Nanobody mutations against a Tc1-like transposase DDE domain

The target is a Tc1-like transposase DDE domain-containing protein from Candidatus Uhrbacteria.

Target sequence, possibly one domain: MLRELKACPEKARKTVIMFADAVHLLHATVPGKIYMRKGTQKMIPTASGRKRLTILGALERGEHRLTRLATAATCNFKMVIRFCDKLLGAYADKARIIVILDNATYFHAKLVSQHILGTAIEFWFLPSSSPNLNLIERLWKFAKGKLVKDHYYPTFGAMQRAAQRLCANLSAHESELASLLTDKFRILKYG

Starting nanobody, numbered sequentially: QVQLQESGGGLVQAGGSLRLSCAASGSTFSSSNVGWYRQAPGKEREFVATIRGDGYTTYADSVKGRFTISRDNAKNTVYLQMNSLKPEDTAVYYCAVRTPPRSPDEVPELYWGQGTQVTVSS

Predicted starting complex, target first:
Amino acid sequence: MLRELKACPEKARKTVIMFADAVHLLHATVPGKIYMRKGTQKMIPTASGRKRLTILGALERGEHRLTRLATAATCNFKMVIRFCDKLLGAYADKARIIVILDNATYFHAKLVSQHILGTAIEFWFLPSSSPNLNLIERLWKFAKGKLVKDHYYPTFGAMQRAAQRLCANLSAHESELASLLTDKFRILKYG
Amino acid sequence: QVQLQESGGGLVQAGGSLRLSCAASGSTFSSSNVGWYRQAPGKEREFVATIRGDGYTTYADSVKGRFTISRDNAKNTVYLQMNSLKPEDTAVYYCAVRTPPRSPDEVPELYWGQGTQVTVSS
């Protein structure tokens, strides 16, 4: 798949490859704090009114361009459909839009596959044994670090605006991102 | 090779209707996927609707229920019926044809029309 695209530069110019994933940011019910879920953290009970920001993003390979859609609601197939429409517009000049994904259930919804059928969008799902191949996961780790470090958000809206500003201004972090978002896959092997 | 010509644009008051046409010349139109896109000045191109060779249709959320895409393969023409028009629908509307690849390892061919202006006054 990636070898095929590299072997035909004309195909590569008509094709865009991007990595897509969702990130979830929790706004704590205790004012001025954000809690990141990473296996070692405790969560405040949901009955306390905790709010979640979900960002569905697609990172273009080789360009630090992020297409995104954010919601305070659950990430579901309707959000994925709206996201696909956004990609179709942003990359209208591409004959083929390859979106590399993890196996999240909402990407597999029947209505999503029906919506993109016959469009330029193709979903390519990563094998479960390839955890470091989804480059947008590295971007989300970076974004969580920038949003959490020494920052307090008095409201959910303040957190939303900070996340939006970071995602809109990735160019301010170009040197860090250039090193972080290389597509050199250390463990990718096939014959 | 496919050449595309849009027509049917113009000036219309909000709440009004227009019907756009995309006429194709050349081969393979009936097997191709045809889409409508739009672009307002200073904005990114926006997906509007697409119709497959078999007639299956897909619409952007912003136009669903107001716009209808259809095709007439005998005339090599795709139509976009636009009802309940709003000022935010003002744009140049383009049709695009994606032909199926001849083999699984080929990329589809993509052809664009020149565009037709739609202006919706308040």
């Amino acid at each position: 798949m990636l070898r095929e695209l590299k072997a035909c530069p004309e195909k590569a110019r008509k094709t865009v490859i991007m990595f897509a994933d969702a990130v979830h940011l929790l706004h704590a019910t205790v004012p001025g704090k954000i809690y990141m879920r990473k296996g070692t953290q405790k969560m405040i009970p949901t009955a306390s009114g905790r709010k979640r920001l979900t960002i569905l993003g697609a990172l273009e390979r080789g360009e630090h361009r992020l297409t995104r859609l954010a919601t305070a609601a659950t990430c579901n197939f309707k959000m994925v459909i709206r996201f696909c429409d956004k990609l179709l517009g942003a990359y209208a000049d591409k004959a083929r839009i390859i979106v590399i994904l993890d196996n999240a259930t909402y990407f597999h919804a029947k209505l999503v596959s029906q919506h993109i059928l016959g469009t330029a969008i193709e979903f390519w799902f990563l094998p479960s044994s390839s955890p470091n191949l989804n480059l947008i996961e590295r971007l989300w780790k970076f974004a969580k670090g920038k949003l959490v470090k020494d920052h307090y958000y008095p409201t959910f809206g303040a957190m939303q605006r900070a996340a939006q500003r970071l995602c809109a201004n990735l160019s301010a972090h170009e040197s860090e991102l250039a090193s972080l978002l290389t597509d050199k896959f250390r463990i990718l092997k096939y014959g | 090779q496919v050449q595309l010509q849009e027509s049917g644009g113009g000036l219309v008051q909000a709440g009004g209707s227009l019907r756009l046409s995309c006429a194709a010349s050349g081969s393979t139109f009936s097997s191709s996927n045809v889409g409508w896109y739009r672009q307002a000045p200073g904005k990114e191109r926006e997906f509007v609707a697409t119709i497959r060779g078999d007639g299956y249709t897909t619409y952007a959320d912003s136009v669903k229920g107001r716009f209808t895409i259809s095709r007439d393969n005998a005339k090599n023409t795709v139509y976009l019926q636009m009802n309940s028009l709003k000022p935010e629908d003002t744009a140049v509307y383009y049709c695009a044809v994606r032909t199926p690849p001849r083999s699984p390892d080929e990329v589809p061919e993509l052809y664009w029309g020149q565009g037709t202006q739609v202006t919706v006054s308040s």

All structures and binding effects are computational predictions, not experimental measurements.

Trial 1. Three CDR3 residues change: arginine 98 to serine, aspartate 105 to threonine and leucine 110 to arginine. Arg98 hydrogen-bonds to the backbone of target Ala95, Gly118 and Thr119. Asp105 makes a backbone hydrogen bond with target Lys11, and Leu110 rests against target Asp93 and Ala95. Predicted affinity decreases sharply, with no reliable binding pose. Serine is probably too short to replace arginine's bonds, although the mutations are not tested separately.

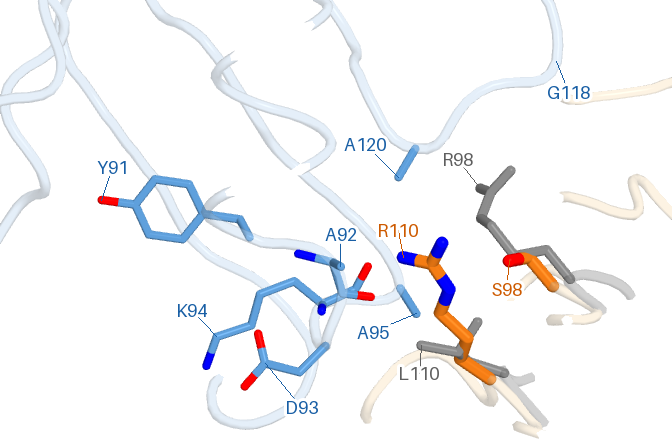
Ser98 and Arg110 overlaid on the parent pose near target Asp93, Ala95 and Gly118, with old side chains gray, new ones orange and target residues blue. Here and below, any dashes link polar atoms that lie close in one sampled model; a bond that most other predictions lack is treated as absent in the text.

Trial 2. The mutations are tyrosine 56 to asparagine, proline 108 to asparagine and leucine 110 to isoleucine. Tyr56, in CDR2, lies against target Gln114, Pro108 grazes target Ala95, and Leu110 contacts target Asp93 and Ala95. The calculation strongly disfavors the set and leaves its placement uncertain. Losing the aromatic ring, loosening CDR3 or reshaping position 110 could each contribute.

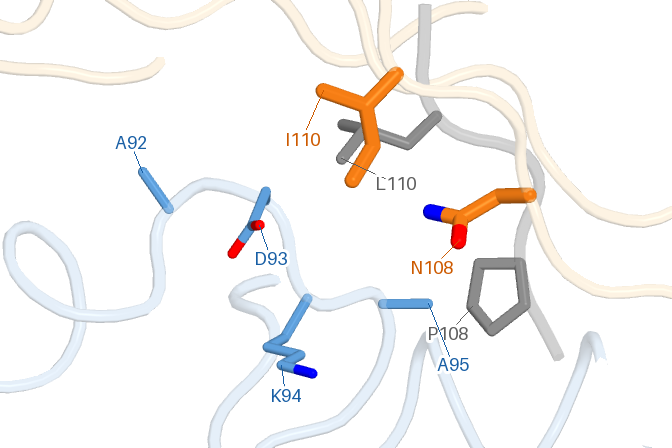
Leucine 110 to isoleucine and proline 108 to asparagine, beside target Ala92 to Ala95.

Trial 3. Changing tyrosine 56 to arginine and arginine 98 to glycine alters the residues facing target Gln114 and the target backbone around Gly118. The pair is predicted to be very harmful, and no dependable complex forms. Glycine has no side chain to donate hydrogen bonds, a plausible cause alongside the lost ring.

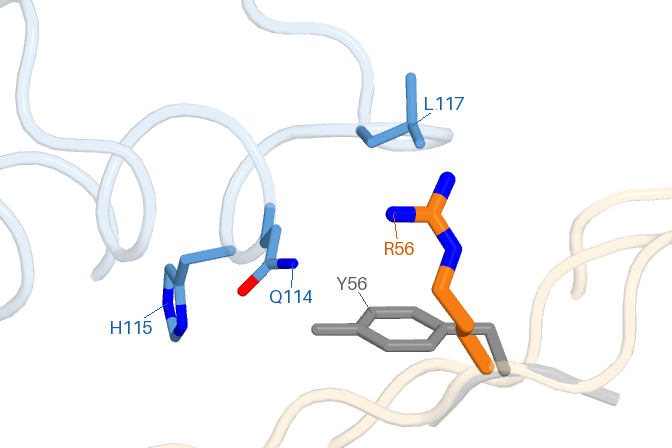
Tyrosine 56 to arginine, overlaid on the parent pose near target Gln114 and His115.

Trial 4. This variant combines asparagine 33 to tyrosine, arginine 52 to tyrosine and leucine 110 to valine. Asn33, in CDR1, hydrogen-bonds to the backbone of target Gly118. Arg52, in CDR2, covers target Leu117 and Gly118, while Leu110 meets target Asp93 and Ala95. Predicted affinity falls steeply and the pose is unresolved. Two rigid rings may crowd this target loop, and valine may be too short.

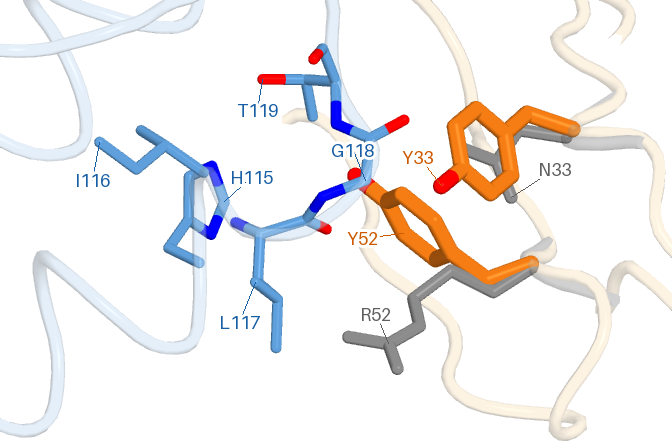
Tyr33 and Tyr52 overlaid on the parent pose beside target His115 to Thr119.

Trial 5. The mutations are tyrosine 56 to phenylalanine, threonine 57 to alanine and proline 100 to threonine. Of these, only Tyr56 has a steady contact, with target Gln114. The calculation strongly favors this variant, which becomes the parent sequence. Phe56 keeps that contact, suggesting that the hydroxyl is dispensable. Ala57 and Thr100 gain no lasting contacts, and binder Asn33 loses its hydrogen bond. The contacts do not explain the gain.

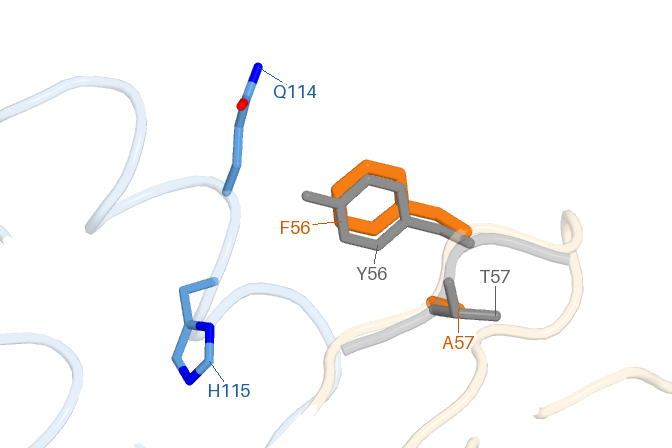
Tyrosine 56 to phenylalanine and threonine 57 to alanine, near target Gln114 and His115.

Trial 6. Arginine 52 to asparagine is paired with glutamate 109 to alanine. Arg52 lies along target Leu117 and Gly118; Glu109, in CDR3, forms a salt bridge with target Lys14 but sits near the like-charged target Glu10. Predicted affinity decreases greatly, without a trustworthy pose. Asparagine may lack the reach to cover the loop, though the two effects cannot be separated.

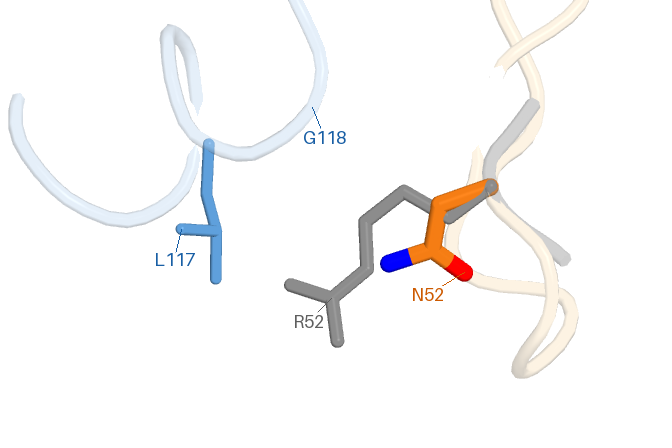
Arginine 52 to asparagine, overlaid on the parent pose beside target Leu117 and Gly118.

Trial 7. The changes are phenylalanine 56 to serine, aspartate 105 to tryptophan and proline 108 to leucine. Phe56 contacts target Gln114, Asp105 lies by target Glu4 and Lys11, and Pro108 brushes target Lys14, Ala95 and Arg96. The combination is heavily disfavored by the calculation, which cannot place it reliably. Serine gives up the ring's packing surface, and tryptophan may be too bulky.

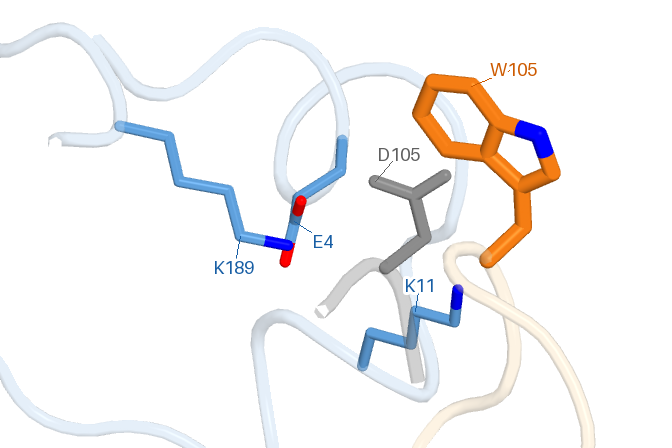
Aspartate 105 to tryptophan, overlaid on the parent pose near target Glu4, Lys11 and Lys189.

Trial 8. Asparagine 33 to leucine and arginine 98 to serine both affect residues at target Gly118. Asn33 packs there, while Arg98 bonds to the backbone of target Gly118 and Thr119. The predicted harm is large, with no settled binding mode. Neither replacement is likely to satisfy these polar backbone groups as arginine does.

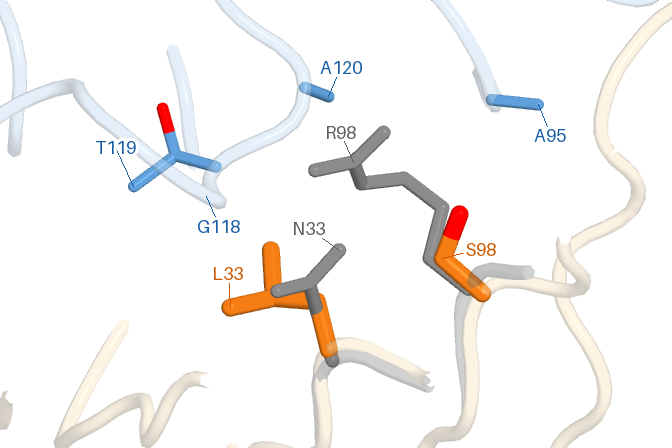
Leu33 and Ser98 overlaid on the parent pose near target Ala95 and Gly118 to Ala120.

Trial 9. The mutations are tyrosine 59 to phenylalanine and proline 104 to leucine. Tyr59, in CDR2, only skims target His115, and Pro104, in CDR3, has no persistent contact. The pair is predicted to be harmless but offers no clear gain, so the parent sequence stays. Phe59 still skims His115 and Leu104 finds no steady partner, consistent with both positions being peripheral.

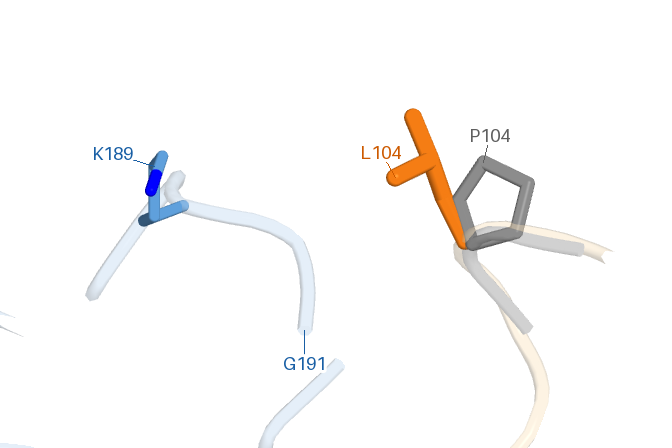
Proline 104 to leucine, with target Lys189 and Gly191.

Trial 10. This variant carries phenylalanine 56 to leucine, valine 107 to isoleucine and leucine 110 to asparagine. The original residues pack against target Gln114, Lys11 and the Asp93/Ala95 pair, respectively. Predicted affinity drops markedly, and the pose is uncertain. Leucine may substitute poorly for a flat ring, and polar asparagine for a nonpolar contact.

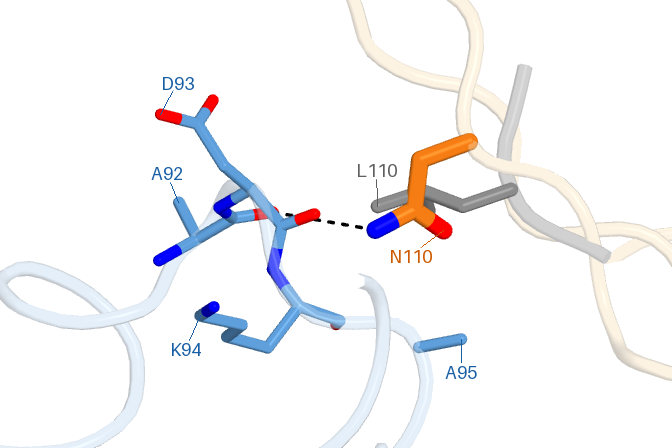
Leucine 110 to asparagine, beside target Ala92 to Ala95.

Trial 11. Two acidic CDR3 residues change: aspartate 105 to glycine and glutamate 109 to aspartate. Asp105 has its backbone hydrogen bond with target Lys11 but lies near target Glu4; Glu109 pairs with target Lys14 but lies near target Glu10. The mutations are predicted to be helpful and enter the parent sequence. Gly105 only grazes target Glu4 and Arg96, and Asp109 has no steady contact. Relief of like-charge repulsion may outweigh the lost bonds, though neither mutation can be credited alone.

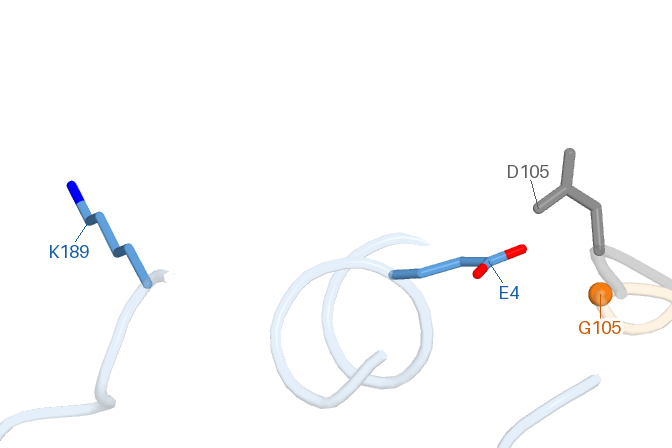
Aspartate 105 to glycine, with target Glu4 and Lys189.

Trial 12. The mutations are asparagine 33 to aspartate, arginine 98 to tryptophan and leucine 110 to isoleucine. Asn33 and Arg98 meet at target Gly118, and Leu110 contacts target Asp93 and Ala95. The calculation strongly disfavors them and yields no credible pose. Aspartate may be repelled by backbone carbonyls, and tryptophan cannot reproduce arginine's multiple hydrogen bonds.

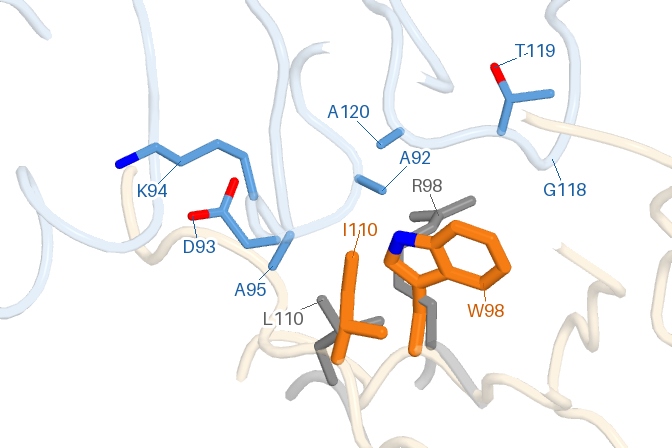
Trp98 and Ile110 overlaid on the parent pose near target Asp93, Ala95 and Gly118.

Trial 13. Asparagine 33 to proline, threonine 50 to lysine and arginine 52 to threonine alter three residues around target Gly118. Asn33 and Arg52 pack against it, while Thr50 touches it lightly. Predicted affinity decreases severely, with no clear placement. Proline may distort the binder backbone, lysine may crowd the site, and threonine probably covers less of it.

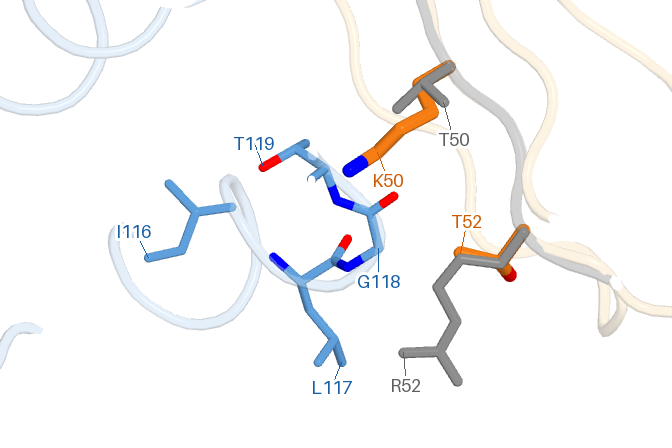
Lys50 and Thr52 overlaid on the parent pose beside target Ile116 to Thr119.

Trial 14. Phenylalanine 56 to tyrosine restores the original ring at target Gln114, while arginine 98 to methionine replaces the residue bonded to target Gly118 and Thr119. The pair is predicted to be very harmful and has no reliable pose. Because the starting design accommodates Tyr56, methionine is the likelier cause: it is long but lacks side-chain hydrogen-bond donors.

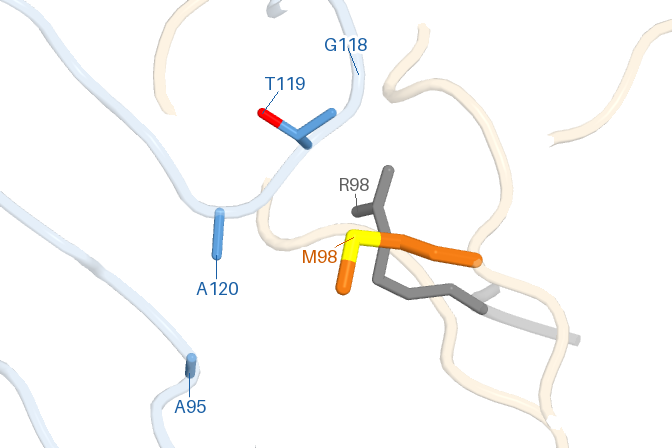
Arginine 98 to methionine, with target Ala95 and Gly118 to Ala120.

Trial 15. The changes are tyrosine 59 to phenylalanine, glycine 105 to leucine and leucine 110 to glycine. Tyr59 grazes target Asp85 and His115, Gly105 grazes target Glu4 and Arg96, and Leu110 packs against target Asp93 and Ala95. Predicted affinity decreases substantially and the pose is undefined. Phe59 is tolerated in trial 9, so lost packing at 110 or added bulk at 105 is more likely responsible.

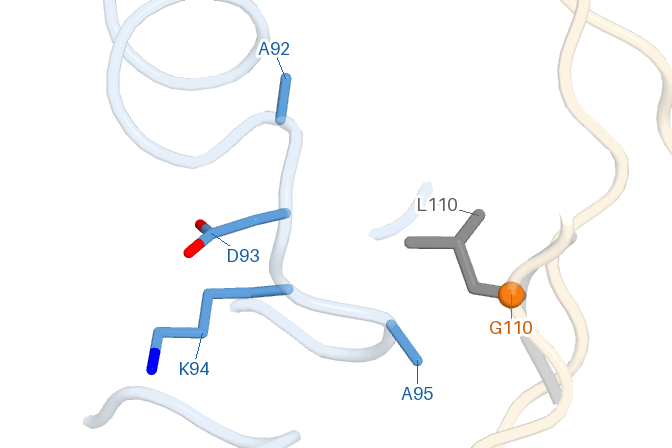
Leucine 110 to glycine, overlaid on the parent pose beside target Ala92 to Ala95.

The best design comes from trial 11 and carries Phe56, Ala57, Thr100, Gly105 and Asp109. Its interface is confidently modelled, and the calculation favors it strongly over the start.

Final sequence: QVQLQESGGGLVQAGGSLRLSCAASGSTFSSSNVGWYRQAPGKEREFVATIRGDGFATYADSVKGRFTISRDNAKNTVYLQMNSLKPEDTAVYYCAVRTTPRSPGEVPDLYWGQGTQVTVSS

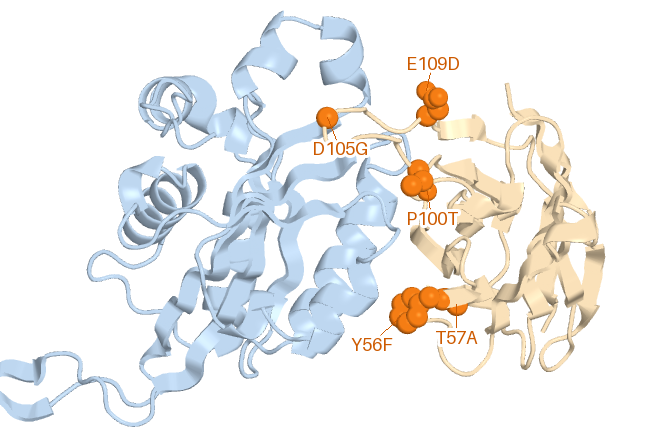
The final complex, with the target pale blue, the binder pale orange and mutated side chains as orange spheres.

The predictions favor a binder that grips two target loops. At target Leu117 to Ala120, they favor Arg98 as a long donor to the backbone, flanked by compact Asn33 and extended Arg52. At target Ala92 to Ala95, they favor nonpolar Leu110, with framework Tyr37, Arg45 and Trp112 against Ala92. Every variant altering binder position 33, 52, 98 or 110 fares far worse, although always alongside other mutations.

On the target's helices, the model retains aromatic Phe56 against Gln114, Thr58 bonded to the His115 backbone, Phe47 against Asp85 and Leu88, Asp61 by Arg82 and Asp85, and Val107 against Lys11. The predictions favor keeping these contacts while avoiding a nonaromatic residue at binder position 56, bulk at 105, and acidic side chains reaching toward target Glu4 and Glu10.